Researcher: The target is a saccharopine dehydrogenase NADP binding domain-containing protein from Bacillales.

Target sequence: MMKQDIVVVGGYGHVGGQICKMLGDVYPGRVYAAGRRLEQAESFCQTMNGKVKPLQLTADESVDWQWLERTKLVIMCIDQESPAFARKCLMNGTHYMDISAKGSFLSQLEKLNAESCEATGVLSVGLALV

Starting nanobody, numbered sequentially: QVQLQESGGGLVQAGGSLRLSCTYSGQTASVFAMGWFRQAPGKERETVATILAVVGITQYADAVKGRFTISRDNAKDTVYLEMNSLKPEDTAVYYCASLTDPLNLGGFGNWGQGTQVTVSS

This is the structural model for those sequences.
Amino acid sequence: MMKQDIVVVGGYGHVGGQICKMLGDVYPGRVYAAGRRLEQAESFCQTMNGKVKPLQLTADESVDWQWLERTKLVIMCIDQESPAFARKCLMNGTHYMDISAKGSFLSQLEKLNAESCEATGVLSVGLALV
Amino acid sequence: QVQLQESGGGLVQAGGSLRLSCTYSGQTASVFAMGWFRQAPGKERETVATILAVVGITQYADAVKGRFTISRDNAKDTVYLEMNSLKPEDTAVYYCASLTDPLNLGGFGNWGQGTQVTVSS
Repeated sequence: MMKQDIVVVGGYGHVGGQICKMLGDVYPGRVYAAGRRLEQAESFCQTMNGKVKPLQLTADESVDWQWLERTKLVIMCIDQESPAFARKCLMNGTHYMDISAKGSFLSQLEKLNAESCEATGVLSVGLALV
Repeated sequence: QVQLQESGGGLVQAGGSLRLSCTYSGQTASVFAMGWFRQAPGKERETVATILAVVGITQYADAVKGRFTISRDNAKDTVYLEMNSLKPEDTAVYYCASLTDPLNLGGFGNWGQGTQVTVSS
């Protein structure tokens, strides 16, 4: 399966929306504004001329993960309580960038890089050195 | 491509302050993130601070949090690193770098030549 897509979690919020807009111009049709509320994602995407598509998902381990097979990079724009979502991304060969993580949670994400075999690493803006 | 030039390094006493500047040019509209990195002799290069270009969100290494501030002036195409309460451990060559393609998973791909910061005790 060829991984080409970018999934922005929190992608119809203030921060995520601006990221989606910028990336949608660079990678038209490959960017997803993702979150729990499909109708809000759809409303945001209506103004994007097909450059950004809506995706409904919950950032937890119980979600159907078929979308990861097409996803090269996840950009996380909302706070997480657990590294489980990031771990799932890495285990499926999907790169993970977290722009919201701070403190001890960022340290937990860094440990996932040490646990990876062939998987891509955790890539935060402040830790994009891997 | 984006071209980068650092300035503002120098010798400063511990407890002092410096401001580094990084001017960038070229295809600046496509810059996703900017960052400051440092490398001391015999050590690996490490992240100091980054800023997301489109929304201004910053992240800092633990060693500099509360002492250093990254900022961007879009009108001047310049990124700054304000360094306060400097310690001898901050002595290093400081590099500015840009990330124009977040799918380039080798990370920041455009680098300046670096500017030396030396903090004396």

Modeller: All structures and binding outcomes here are computed, not measured.

Researcher: Binder F32 rests against target M22, L23 and M97, and binder D101 hydrogen-bonds to target Y27. Does F32V+D101Y enhance binding?

Modeller: No, predicted binding falls sharply, and no reliable pose emerges. Shrinking a hydrophobic contact or replacing the hydrogen-bond partner could each be responsible.

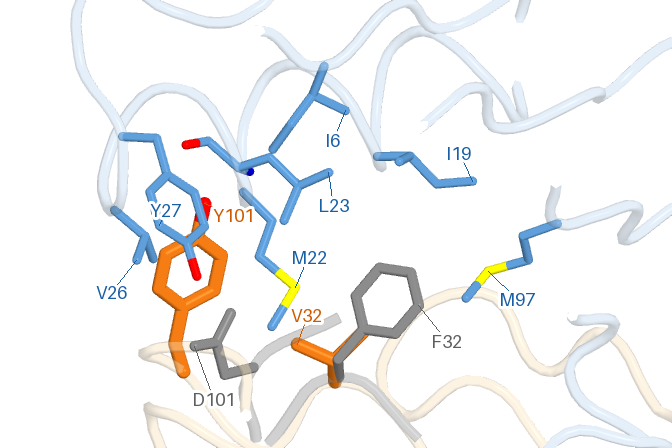
D101Y+F32V overlaid on the parent's pose near target M22, L23 and Y27, with old side chains gray, new ones orange and target residues blue. The close-ups each come from a single predicted structure, whose polar contacts are dashed; only those that persist from model to model count as bonds in the text.

Researcher: Binder T50 touches target G126 and hydrogen-bonds to its backbone. What happens if we change it along with F32, in F32L+T50R?

Modeller: Predicted binding gets weaker. L32 keeps only target M22, while R50 lies against target L127 and A128 without the hydrogen bond. Binder V54 and Q59 also lose contacts. Either mutation could be disturbing the fit.

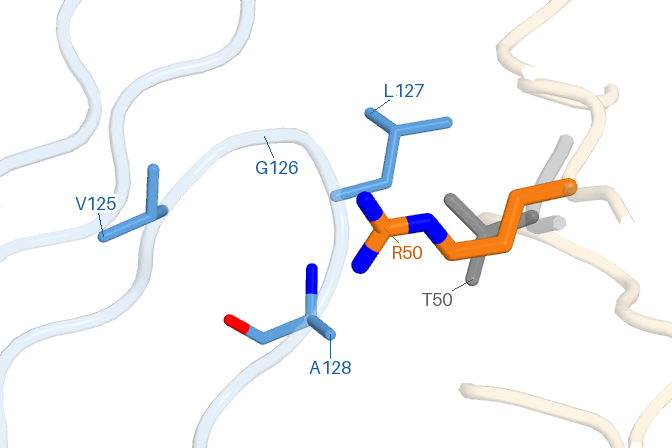
T50R beside target G126, L127 and A128.

Researcher: Unlike F32, binder F108 has no stable target contact. After F32Y+F108I, does the nanobody bind more or less avidly?

Modeller: Far less avidly, the prediction suggests, with no dependable pose. Tyrosine's hydroxyl may suit the hydrophobic patch poorly, though F108I could also contribute.

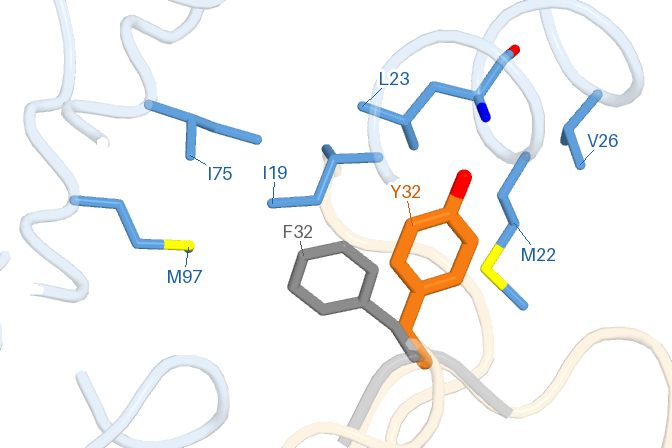
F32Y among target M22, L23 and M97.

Researcher: Binder V55 contacts target V15 and Q18, and L105 contacts target H95. What is the net effect of V55A+L105W?

Modeller: Essentially none is predicted. A55 only grazes its partners, while W105 keeps target H95 and adds G121. A loss and a gain may cancel, or both may matter little.

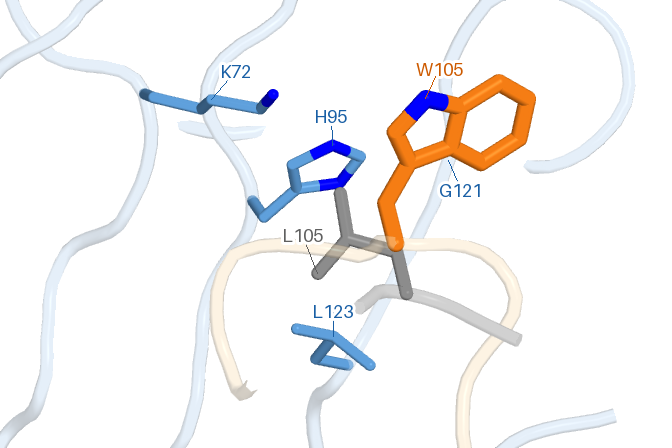
L105W near target H95 and G121.

Researcher: Binder L103 sits against target I6, Y27, K72 and L73, and T50 bonds to target G126. Will T50N+L103Q let the binder engage more strongly?

Modeller: No, much less strongly in the prediction, which finds no convincing pose. Polar glutamine plausibly fits leucine's greasy surroundings badly, but T50N may share the blame.

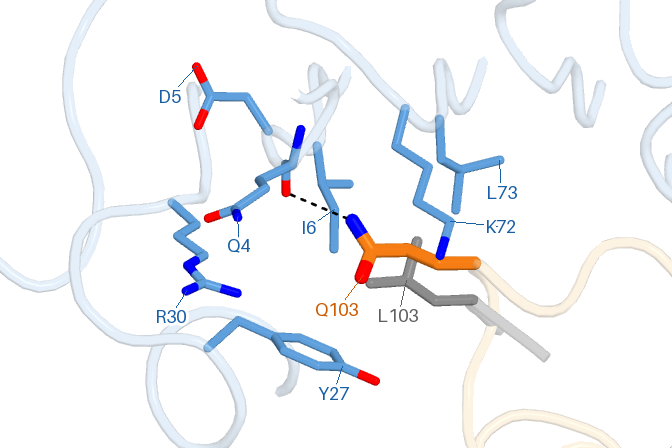
L103Q near target I6, Y27, K72 and L73.

Researcher: How would L103W+L105R, replacing that same leucine and the one on target H95, change engagement?

Modeller: It leaves predicted engagement about unchanged. W103 keeps leucine's partners and adds target H95, while R105 moves to target T120. Position 103 seems to accommodate a larger hydrophobic group.

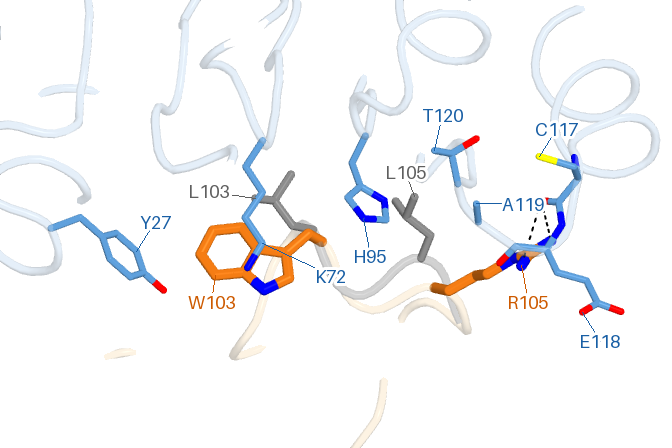
L103W+L105R near target Y27, H95 and T120, with the parent overlaid on the new pose.

Researcher: Binder I57 touches target V15, and P102 touches target L23. Does I57R+P102L enhance binding?

Modeller: Yes, it enhances predicted binding, and this design becomes the parent. L102 contacts target L23 and L73, and its backbone hydrogen-bonds to target Y27, which D101 no longer does. L103 gains a backbone bond to target K72 but leaves L73. R57 makes only glancing contacts, so leucine's reach and the backbone NH that proline lacks are the likelier explanation, though neither mutation is tested alone.

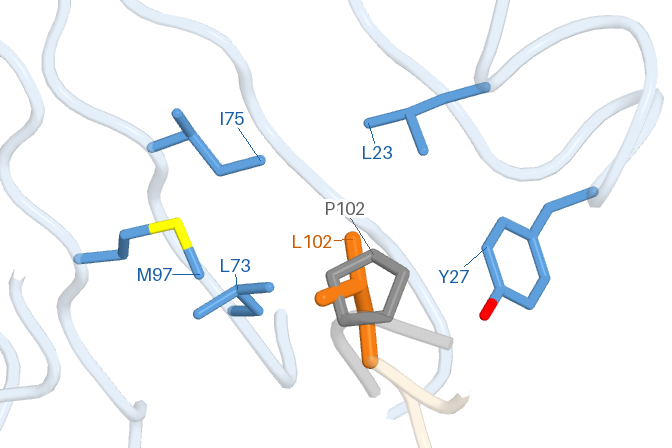
P102L near target L23, Y27 and L73.

Researcher: Binder S30 grazes target M22, and L105 now rests on target K72 and H95. What happens with S30D+L105K?

Modeller: Modelled binding gets weaker. D30 remains peripheral, and K105 has no lasting contact. Lost packing or repulsion from target K72 could explain it, although D30 may contribute.

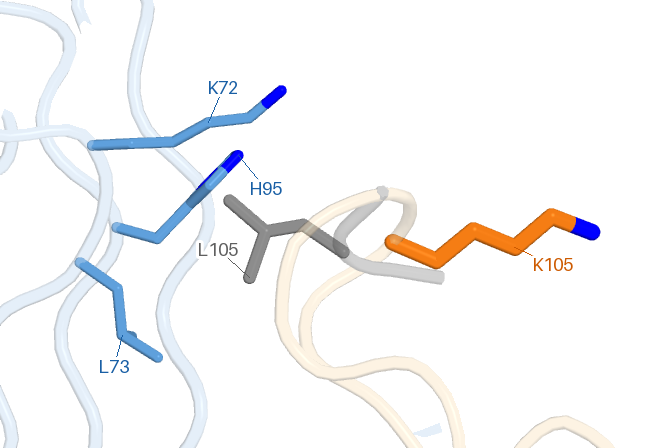
L105K near target K72, L73 and H95.

Researcher: Binder T50 now hydrogen-bonds to the backbone of target V125, and V54 contacts target Q18 and M22. After T50L+V54G, is binding more or less avid?

Modeller: Much less avid, by prediction. L50 touches target V125 without the bond, and G54 loses valine's contacts. Glycine may both leave a gap and loosen CDR2.

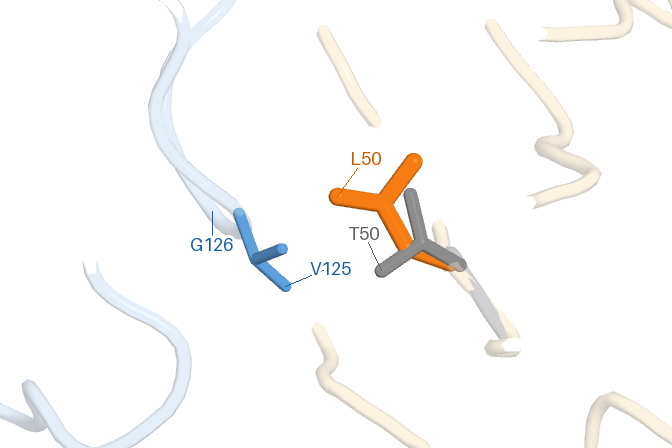
T50L beside target V125 and G126.

Researcher: Binder F108 now brushes target A128 and L129. What is the net effect of T50L+F108W, which again removes threonine's bond?

Modeller: No appreciable effect is predicted. L50 lies against target V125 and G126, and W108 skims target L129. T50L thus looks tolerable, pointing to V54G as the previous design's main problem.

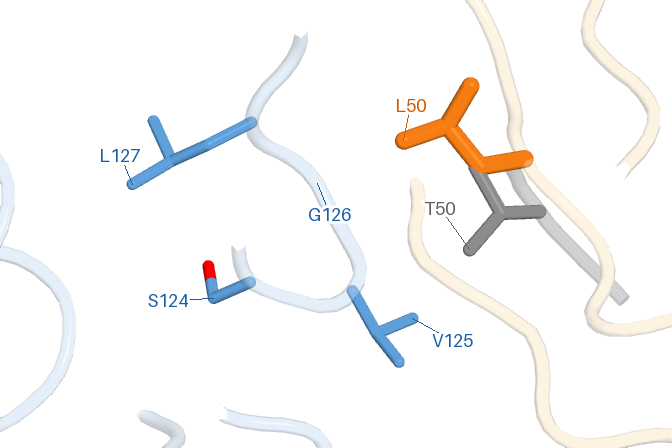
T50L near target S124, V125, G126 and L127.

Researcher: Binder M34 has no stable target contact, and T100 grazes target Y27. Will M34V+T100S let the binder engage more strongly?

Modeller: Yes, more strongly in the model, and both mutations carry forward. The S100 backbone hydrogen-bonds to target Y27, and L102 gains target I6. V34 stays off the interface. Either mutation might help CDR3 settle against the target.

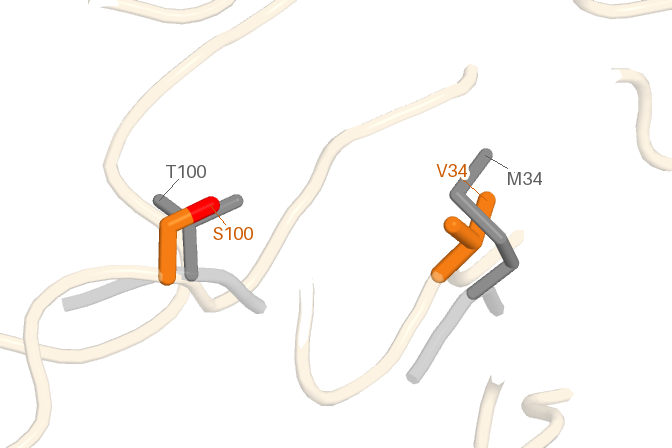
T100S+M34V, with no target residue near enough to draw.

Researcher: Binder V54 now contacts target I19 and M22, and V55 contacts target V15 and Q18. How would V54I+V55R change engagement?

Modeller: It greatly weakens predicted engagement, leaving no trustworthy pose. Extra bulk and charge may fit poorly against this largely hydrophobic helix face.

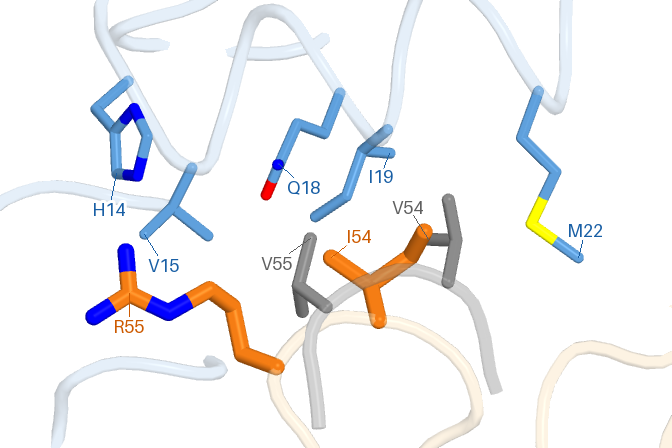
V54I+V55R near target V15, Q18, I19 and M22.

Researcher: Binder R57 now touches target V15 and hydrogen-bonds to the backbone of target I99, while D101 skims target Y27. Does R57L+D101N enhance binding?

Modeller: No, predicted binding is roughly unaltered, so the parent stays. L57 rests on target I99, perhaps making up for the lost bond, and N101 remains marginal.

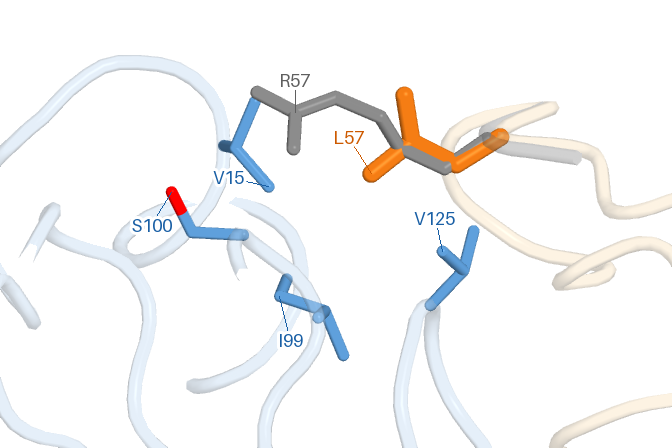
R57L near target V15, I99 and S100.

Researcher: Binder A53 makes no consistent contact, while L103 meets target I6, Y27, R30 and K72. What happens with A53P+L103M?

Modeller: Predicted binding improves, making this the parent. M103 trades target R30 for Q4, with a backbone bond to target K72. F32 gains target M22, though S100 loses its bond to target Y27. P53 stays off the target but may stiffen CDR2, and flexible methionine may fit better. Their contributions can't be separated.

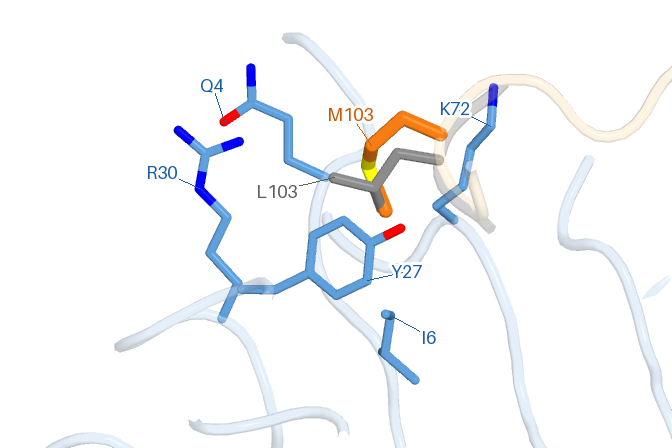
L103M near target Q4, I6, Y27 and K72.

Researcher: Binder S100 grazes target Y27. L102 nestles among target I6, L23, Y27 and L73, its backbone bonded to Y27. After S100P+L102E, is binding more or less avid?

Modeller: Far less avid, the model suggests. P100 still grazes target Y27, but E102 loses the packing and bond, and V55 and R57 slip off target V15. Burying a charge in that hydrophobic site is probably costly, and proline may also distort the loop.

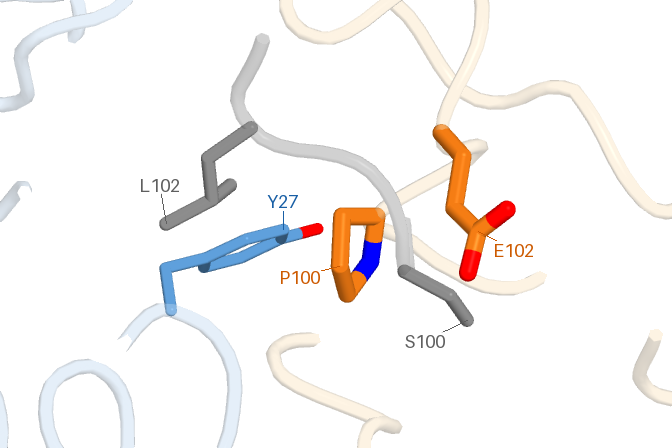
L102E+S100P beside target Y27, with the parent overlaid on the new pose.

Researcher: Binder V54 rests on target Q18 and M22, and D101 brushes target Y27. What is the net effect of V54W+D101N?

Modeller: A net loss in predicted binding. W54 keeps only target M22, and N101 stays peripheral. Since D101N appears tolerated alongside R57L, tryptophan's bulk is the likelier cause.

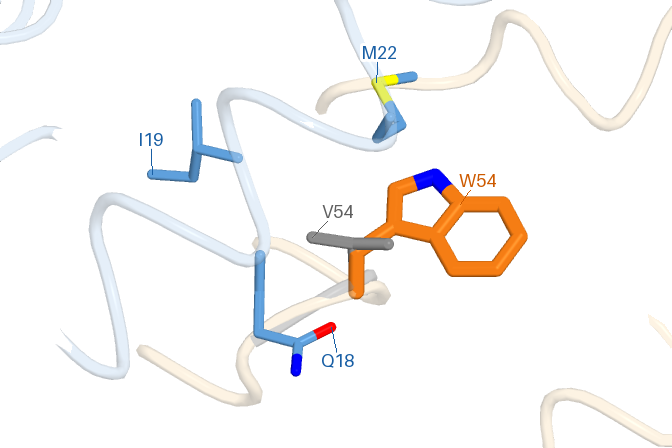
V54W near target Q18, I19 and M22.

Researcher: Will V54I+L102S, changing that valine and the leucine among target I6, L23, Y27 and L73, let the binder engage more strongly?

Modeller: No, far less strongly, as modelled. I54 retains only target M22. S102 touches target Y27 and hydrogen-bonds to it through backbone and side chain, but loses the other partners. Polar bonding seems a poor substitute for that packing, although V54I may hurt too.

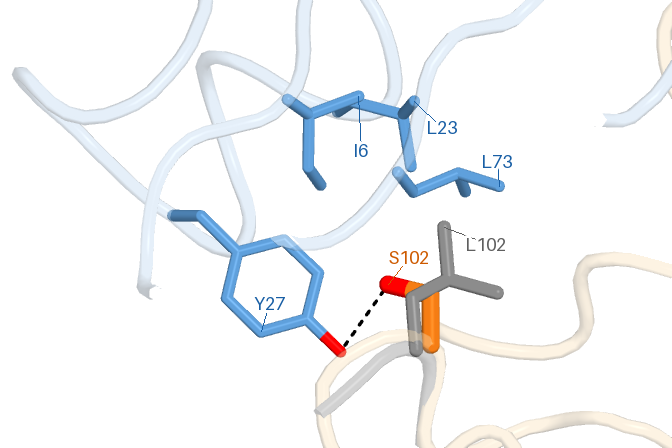
L102S near target I6, L23, Y27 and L73.

Researcher: Binder M103 contacts target Q4, I6, Y27 and K72, while D101 only skims Y27. How would D101N+M103P change engagement?

Modeller: It weakens predicted engagement. N101 changes little. P103 keeps the backbone bond to target K72 but lies against only Y27 and R30. S100 regains its bond to target Y27, while F32 loses target M22. Proline probably lacks methionine's reach.

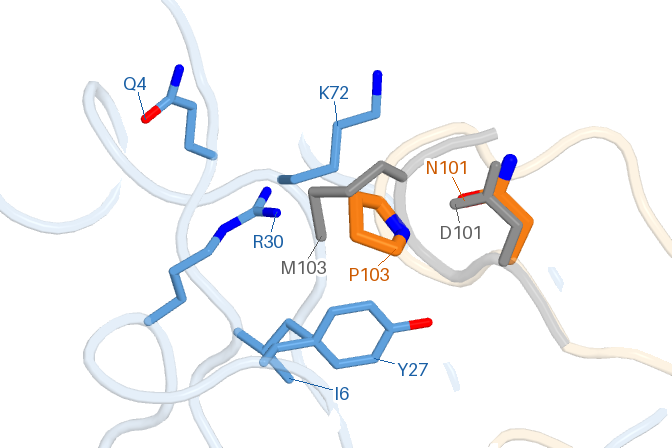
M103P+D101N near target I6, Y27, R30 and K72.

Researcher: Which design is best overall?

Modeller: The one carrying M34V+A53P+I57R+T100S+P102L+L103M. It is predicted to bind far better than the start, with a confidently modelled interface.

Final sequence: QVQLQESGGGLVQAGGSLRLSCTYSGQTASVFAVGWFRQAPGKERETVATILPVVGRTQYADAVKGRFTISRDNAKDTVYLEMNSLKPEDTAVYYCASLSDLMNLGGFGNWGQGTQVTVSS

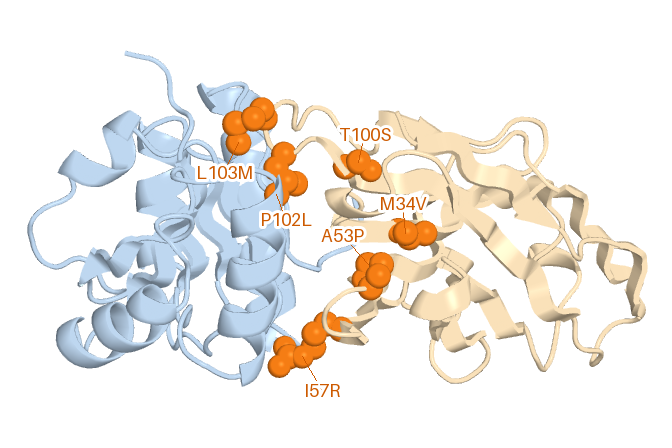
The final complex, with the target pale blue, the binder pale orange and side chains that differ from the start as orange spheres.

Researcher: What does this target want from a binder?

Modeller: The predictions favor hydrophobic packing supported by backbone hydrogen bonds. In CDR3, that means leucine at 102 against target I6, L23, Y27 and L73, and a long nonpolar residue such as methionine at 103, their backbones bonding to target Y27 and K72 respectively. A hydrophobic residue at 105 covers target H95. In CDR1, phenylalanine at 32 spans target I19, M22, L23, I75 and M97. In CDR2, compact valines at 54 and 55 fit the target helix from V15 to M22, while L52 and R57 meet target I99 and Q59 meets target L127.

Binder positions 50, 57 and 101 appear to tolerate some substitutions. Because mutations come in pairs, individual causes remain inferences, but the predictions disfavor replacing F32, resizing V54, putting polar side chains at 102 or 103, and introducing proline at 103, arginine at 55 or lysine at 105.